# Replacements in a minibinder against a bacterial potassium transporter

The surface this binder covers, on a bacterial potassium transporter, is assembled from separate stretches of the chain: the end of a helix with the loop that follows it, a second loop containing prolines, and a short strand. The binder is a helical miniprotein of 88 residues. All the structures and binding outcomes here come from prediction, and none has been measured.

Target sequence, possibly one domain of the protein: MAGYLILGAGKFGHLALQRLHLRSPRSEFWLVDFNPQKLSDVTLKDSATHLVGTDAIAFLEEALNWASPPEWIIPAIPRHVAFNWLWRRRPPECRWHRVEAPAEVGQNLPFRQIGAEGELYLSLSTVLCPDDCPSPADSCYLTGFKRPFDLYGYLENLSCRDYSSLVVRSQQLAPGVGGYRPADLWHLWEQVLALTGKILISTACRCHGVSHCIQTD

Starting binder: GLEEMKEEVRKFLEKLLSKVKNEEMKELLRQAYKLYIEKAKDERLLFYGLGWFYEDVKSLIENFGEDELEELVKELKEIKEEVKKRVV

Co-folded model of the target and the binder:
Amino acid sequence: MAGYLILGAGKFGHLALQRLHLRSPRSEFWLVDFNPQKLSDVTLKDSATHLVGTDAIAFLEEALNWASPPEWIIPAIPRHVAFNWLWRRRPPECRWHRVEAPAEVGQNLPFRQIGAEGELYLSLSTVLCPDDCPSPADSCYLTGFKRPFDLYGYLENLSCRDYSSLVVRSQQLAPGVGGYRPADLWHLWEQVLALTGKILISTACRCHGVSHCIQTD
Amino acid sequence: GLEEMKEEVRKFLEKLLSKVKNEEMKELLRQAYKLYIEKAKDERLLFYGLGWFYEDVKSLIENFGEDELEELVKELKEIKEEVKKRVV
């Protein structure tokens, strides 16, 4: 049975729950937020929908270690979930340092903004993304604009002698709802542990992404 | 026009609802129509919404095991293709 772990119960977390349940009403759902007021307005009250009042990254770590983890992880908080999960897990002996992303990353994109943690928010669009309508399999995908490239592909191709670029691809599951699988995070973890030097760590769909950069010894 | 296209989808929904017995499925179908079809403000937005409505109808039929309704999925696909011709 498919399960969805929705990290955050703000506007986007509630929309994700609504839209995913509408399509897959018999799936299991976890909606996670530390703030109980954000959970209190949930009208979906069945035994397969779990309201979890705790830190989202801490709960993600717990859920990833279940015998049967949720199939999908839906980041819906204003933080880079994949990166913060890695950061929380870093071994005590590891010397990971947050550093600025390489200056060239995203400089020619329509949107580039540095966040409060030094992360980069990147987008191929300053308006509504034309890709939020179709499903992956022969959906009625129709856009007014031809995208020149997929953002995750751009980021994946940045690896060079000076740094490694690792990307978790976010898949569109419903309009405005993106996610990835537990295996995607475990793969990222294994890749980071196998590398030294500067590592650009991104989560991205076709149009939007967020990147952190670390230096390892 | 936009209202004529919406009326065609609404008539499809009524036909579908008349064949569905499960009340939870009926309510979910009505919610999908409201979310993606009723609120569409122009023909392009209706086409985008119809795509998501189609996926929801298809998924709900599978989730509730309503195999005898698969011919209605084909009918909705035809409606979607007709709308596509008008906006592309």
């Amino acid at each position: 049975m498919a399960g969805y772990l929705i990290l955050g119960a703000g506007k986007f977390g509630h929309l994700a729950l609504q839209r995913l349940h509408l399509r897959s009403p018999r799936s299991e759902f976890w909606l996670v937020d530390f703030n109980p007021q954000k959970l209190s307005d949930v009208t979906l009250k069945d035994s397969a929908t779990h309201l979890v009042g705790t830190d989202a990254i801490a709960f993600l770590e717990e859920a990833l270690n279940w015998a049967s983890p949720p199939e999908w992880i839906i980041p819906a908080i204003p933080r880079h979930v994949a990166f913060n999960w890695l950061w929380r897990r870093r071994p005590p002996e590891c010397r990971w340092h947050r550093v600025e992303a390489p200056a060239e990353v995203g400089q020619n994109l329509p949107f580039r903004q540095i966040g409060a943690e030094g992360e980069l928010y990147l987008s191929l669009s300053t308006v509504l993304c034309p890709d939020d309508c179709p499903s992956p399999a022969d959906s009625c995908y129709l856009t007014g604009f031809k995208r020149p490239f997929d953002l995750y592909g751009y980021l994946e191709n940045l690896s060079c002698r000076d740094y490694s670029s690792l990307v978790v691809r976010s898949q569109q599951l419903a309009p405005g709802v993106g996610g990835y699988r537990p295996a995607d995070l475990w793969h990222l973890w294994e890749q980071v542990l196998a590398l030294t030097g500067k590592i650009l760590i991104s989560t991205a769909c076709r149009c939007h992404g967020v990147s952190h950069c670390i230096q390892t010894d | 026009g936009l209202e004529e296209m919406k009326e065609e989808v609404r008539k499809f929904l009524e036909k579908l609802l008349s064949k569905v017995k499960n009340e939870e499925m009926k309510e979910l179908l009505r919610q999908a129509y409201k979310l993606y079809i009723e609120k569409a403000k122009d023909e392009r937005l209706l086409f985008y919404g119809l795509g998501w409505f189609y996926e929801d109808v298809k998924s709900l039929i599978e989730n509730f095991g309503e195999d005898e309704l698969e011919e209605l999925v084909k009918e909705l696909k035809e409606i979607k293709e007709e709308v596509k011709k008008r906006v592309v």

The binder presents its second and third helices to the target. Each design is made from the best one so far, called the reference, and compared with it.

## F47W

Binder F47, in helix 3, has no steady contact with the target. The prediction for F47W is affinity-neutral, and the reference stays. Tryptophan finds no lasting partner either, which probably explains why the larger ring matters so little.

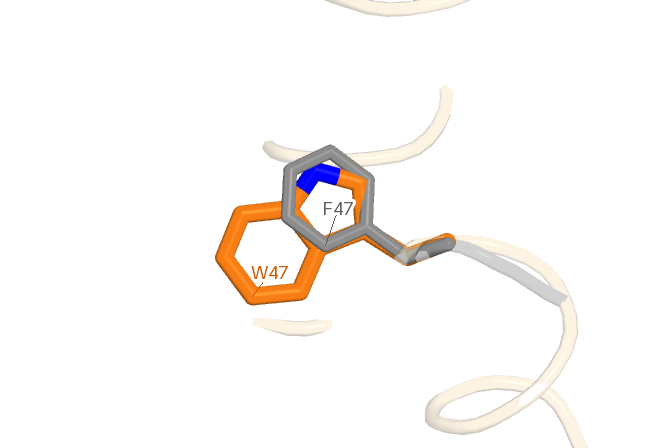
Binder F47W, with no target residue near enough to draw; close-ups show the old side chain in gray, the new one in orange and target residues in blue. In every panel, a dashed line is a polar contact in that particular model; a bond that most other predictions lack is treated as absent in the text.

## N63F

Binder N63, in helix 3, rests against target P25 and makes a backbone hydrogen bond with target R26. Set against the reference, N63F is predicted to bind far worse. The variant cannot be placed on the target with confidence, so there are no new contacts to read. A bulky ring may fit poorly where a small amide meets the loop.

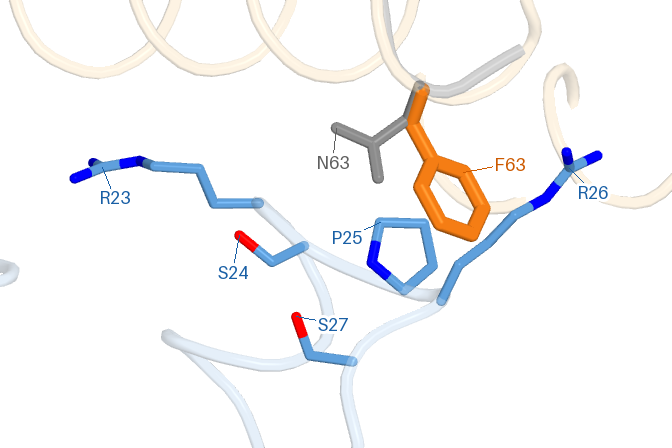
Binder N63F beside the target stretch from R23 to S27.

## L28I and S59T

Binder L28, in helix 2, lies against target L22 and P25, while binder S59, in helix 3, touches target R23 and hydrogen-bonds to its backbone. The calculations indicate that L28I with S59T strongly disfavors complex formation. No reliable pose emerges. Both replacements branch at the beta carbon, which could strain the helices or crowd the interface, but their effects cannot be separated.

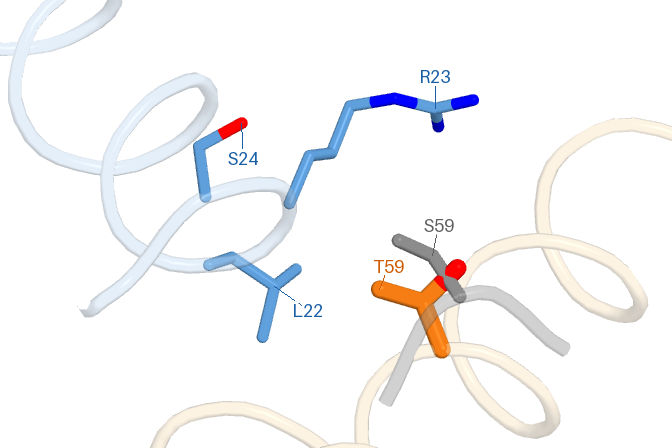
Binder S59T with target L22, R23 and S24.

## L35M and L60I

Binder L35, in helix 2, only grazes target R19 and L22, and binder L60, in helix 3, sits against target P25. With L35M and L60I, interaction with the target is expected to be disfavored. The binder's placement becomes uncertain. Both positions remain hydrophobic, so shape at one or both is the likelier problem.

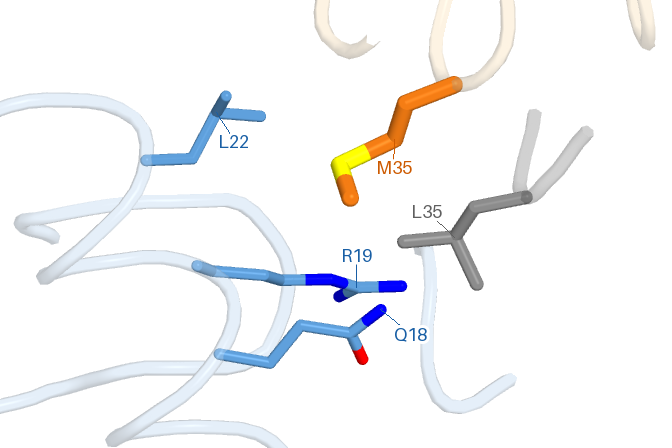
Binder L35M with target Q18, R19 and L22.

## S59D

Here aspartate replaces the binder serine that bonds to the backbone of target R23. The prediction flags S59D as probably far looser than the reference, and offers no dependable pose. An acid near arginine might look attractive, but a carboxylate cannot donate a hydrogen bond as a hydroxyl can, and it is probably costly to bury against the backbone.

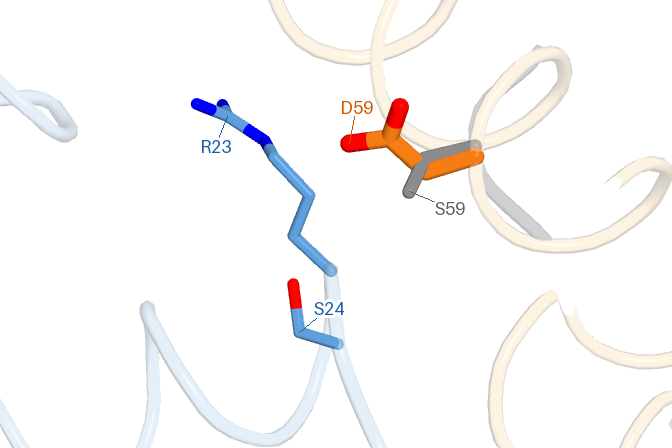
Binder S59D with target R23 and S24.

## V88A

V88, the binder's last residue, makes no persistent contact with the target. V88A is computed to be affinity-neutral and is not kept. Alanine also stays out of the interface, so the target presumably senses little change.

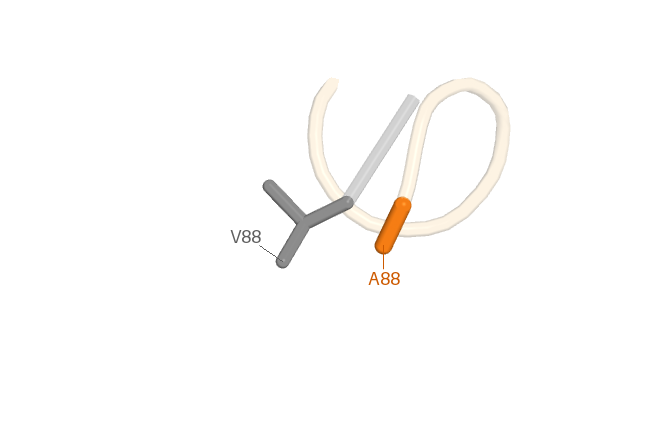
Binder V88A, with no target residue close enough to show.

## L35G

This replacement removes the binder side chain that brushes target R19 and L22. Compared with the reference, the modelled binding of L35G is worse, and the complex has no well-defined arrangement. Those light contacts may matter, or glycine may loosen helix 2.

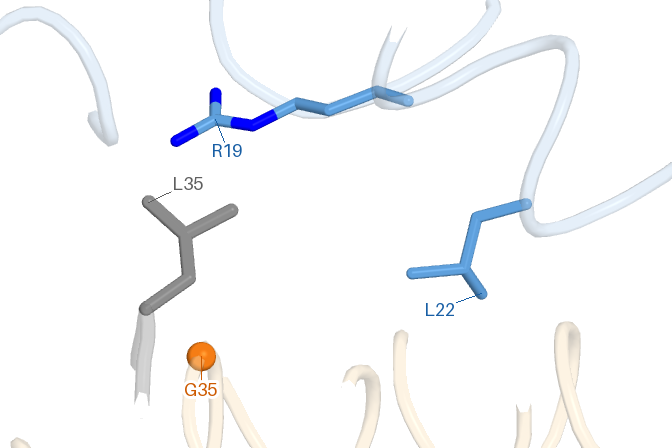
Binder L35G with target R19 and L22.

## L28V and N63D

Binder L28 touches target L22 and P25, and binder N63 meets target P25 and R26. By calculation, L28V with N63D weighs heavily against complex formation. There is no trustworthy pose to inspect. Valine shortens the reach from helix 2 and aspartate puts a charge beside the loop, and either could be responsible.

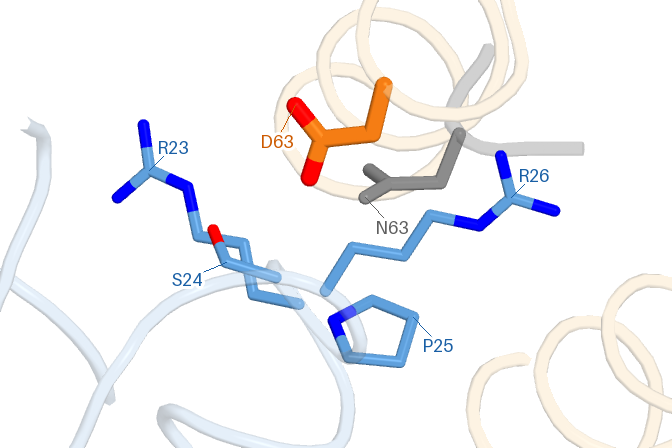
Binder N63D with target R23, S24, P25 and R26.

## A32M and D56Y

Binder A32, in helix 2, sits against target L22, and binder D56, in helix 3, forms a salt bridge with target R23. Under A32M and D56Y, the interaction is predicted to be strongly disfavored. The model cannot settle on a placement. Tyrosine gives up the charge pairing and methionine needs much more room than alanine, so there are two plausible causes.

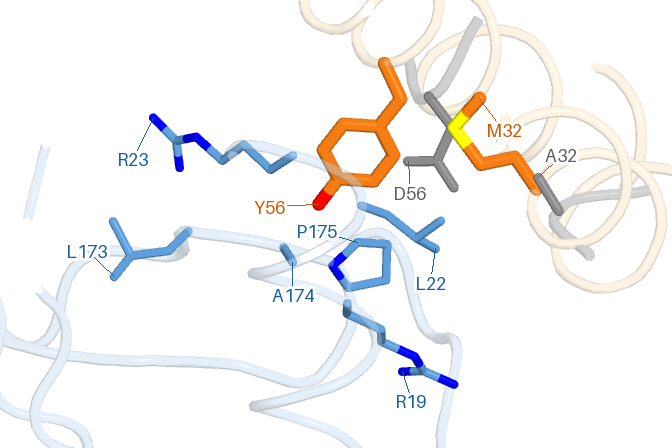
Binder D56Y and A32M with target R19, L22, R23 and L173 to P175.

## Q31A and S59Q

Binder Q31, in helix 2, just reaches target L22, while binder S59 holds the backbone of target R23. Q31A with S59Q is flagged in the prediction as probably much looser than the reference, which is still the starting binder. No convincing pose results. Glutamine may be too long to reproduce serine's hydrogen bond, though Q31A could also contribute.

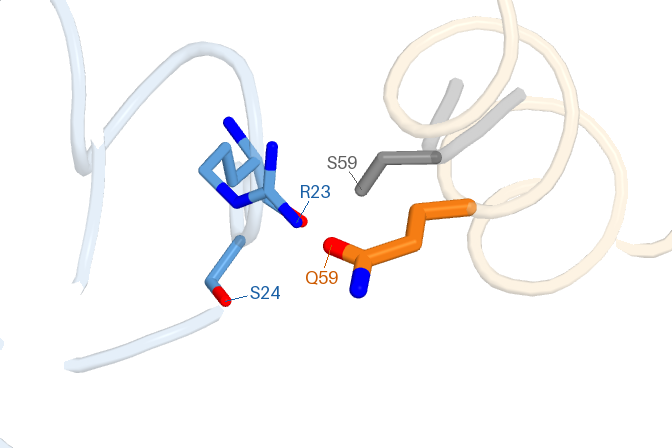
Binder S59Q with target R23 and S24.

## E55K

Binder E55, in helix 3, makes only glancing contact with target R23. The charge reversal E55K is predicted to be affinity-enhancing, and this design becomes the reference. K55 now lies against R23, bringing two positive charges close together. Packing by the lysine's methylene groups may offset the repulsion, but the contacts do not fully explain the gain.

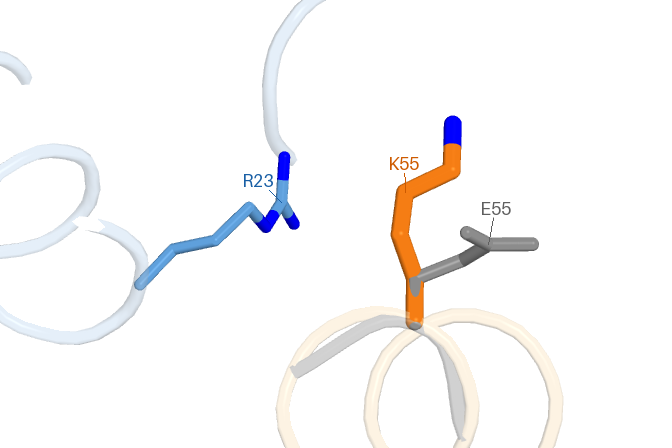
Binder E55K with target R23.

## S59V

With K55 in place, valine replaces binder S59, the partner of the target R23 backbone. Against the new reference, its computed binding is far worse, and its position on the target is unresolved. Every design that alters S59 has fared badly, including the one with threonine, which suggests that both the hydroxyl and the small size matter.

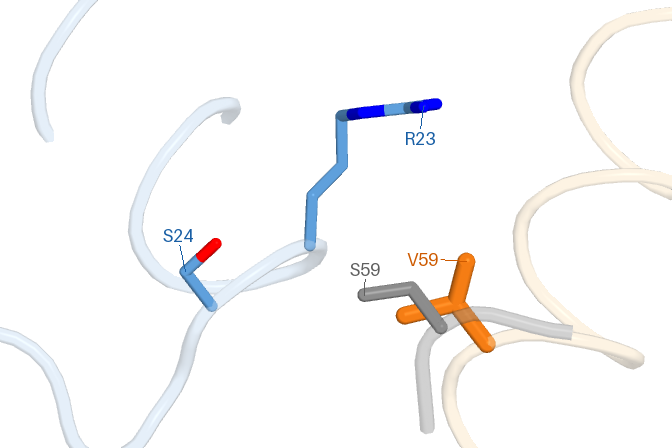
Binder S59V with target R23 and S24.

## L28N

Asparagine replaces binder L28, which makes nonpolar contact with target L22 and P25. The calculations indicate that L28N strongly favors complex formation, and it joins K55 in the reference.

N28 still touches L22 and adds a hydrogen bond to its backbone. Carbonyls at the end of a helix often lack partners, so the amide may help cap the target helix. The surroundings adjust too: binder E24 reaches target P25, binder S59 gains a hydrogen bond to target S24, and binder L60 picks up contact with target R23 as binder W52 loses it.

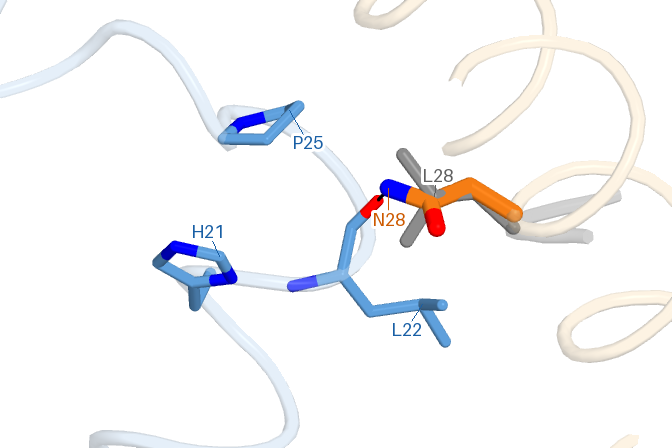
Binder L28N with target H21, L22 and P25.

## A32S and L45Q

In this reference, binder A32 only skims target L22, and binder L45, in helix 3, rests on target Y141. With A32S and L45Q, interaction is expected to be favored, and both are carried forward.

S32 and Q45 make much the same contacts as their predecessors. Elsewhere, binder L35 settles against target R19 and binder N63 against target P25, while binder E24 leaves P25. A small shift in seating may underlie the gain, but neither replacement can be credited alone.

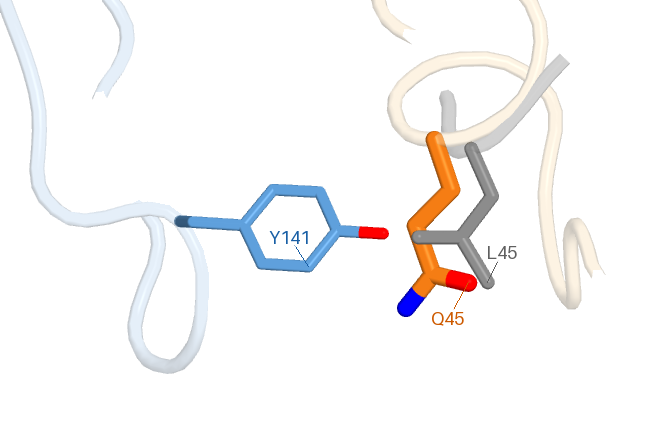
Binder L45Q with target Y141.

## Q45M

Methionine replaces binder Q45, which lies against target Y141. The prediction marks Q45M as probably indistinguishable from the reference, so glutamine stays. M45 scarcely reaches Y141, suggesting that close packing from this position is dispensable.

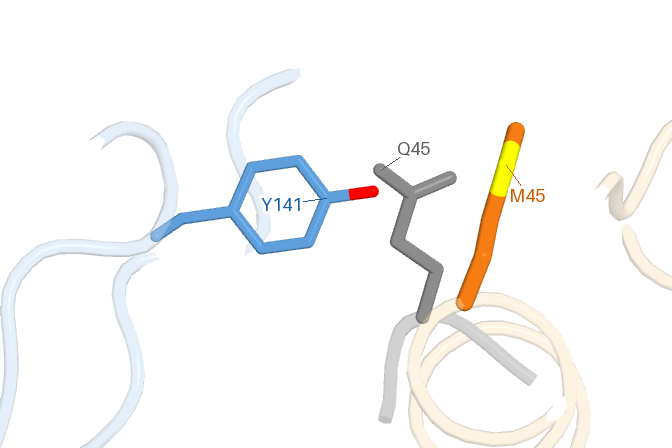
Binder Q45M with target Y141.

## The design with L28N, A32S, L45Q and E55K

The best design carries these four replacements. It is predicted to bind far better than the starting binder, and its interface is modelled with confidence.

Final binder: GLEEMKEEVRKFLEKLLSKVKNEEMKENLRQSYKLYIEKAKDERQLFYGLGWFYKDVKSLIENFGEDELEELVKELKEIKEEVKKRVV

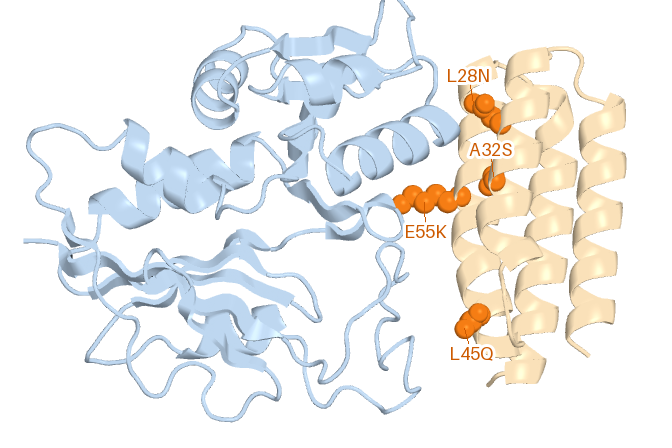
The whole final complex, with the target pale blue, the binder pale orange and the side chains that differ from the start as orange spheres.

## What this target wants from a binder

The predictions favor compact, neutral polar side chains that meet the target backbone where its helix becomes a loop: binder N28 at target L22, S59 at R23, and N63 at R26. Around these bonds, binder L60 and F64 cover target P25, while binder Q31 and L35 lie against target L22 and R19, respectively. Target R23 pairs with an acid at binder 56 and accepts a lysine alongside it at 55.

Aromatic residues cover much of the remaining surface, although no design tests them. Binder W52 spans target Q172 to P175, binder Y36 meets target P175, and binder Y48 contacts target P134, P136 and Y141. Binder R44, also untested, bonds to the Y141 backbone. Binder position 45 takes glutamine or methionine about equally, and the replacements at 47 and 88 make little predicted difference.

The predictions argue most clearly against replacing binder S59, putting phenylalanine at 63, or putting glycine at 35. More tentatively, because the replacements come in pairs, they disfavor beta-branched residues at 28 or 60, aspartate at 63, and bulk at 32 combined with loss of the acid at 56.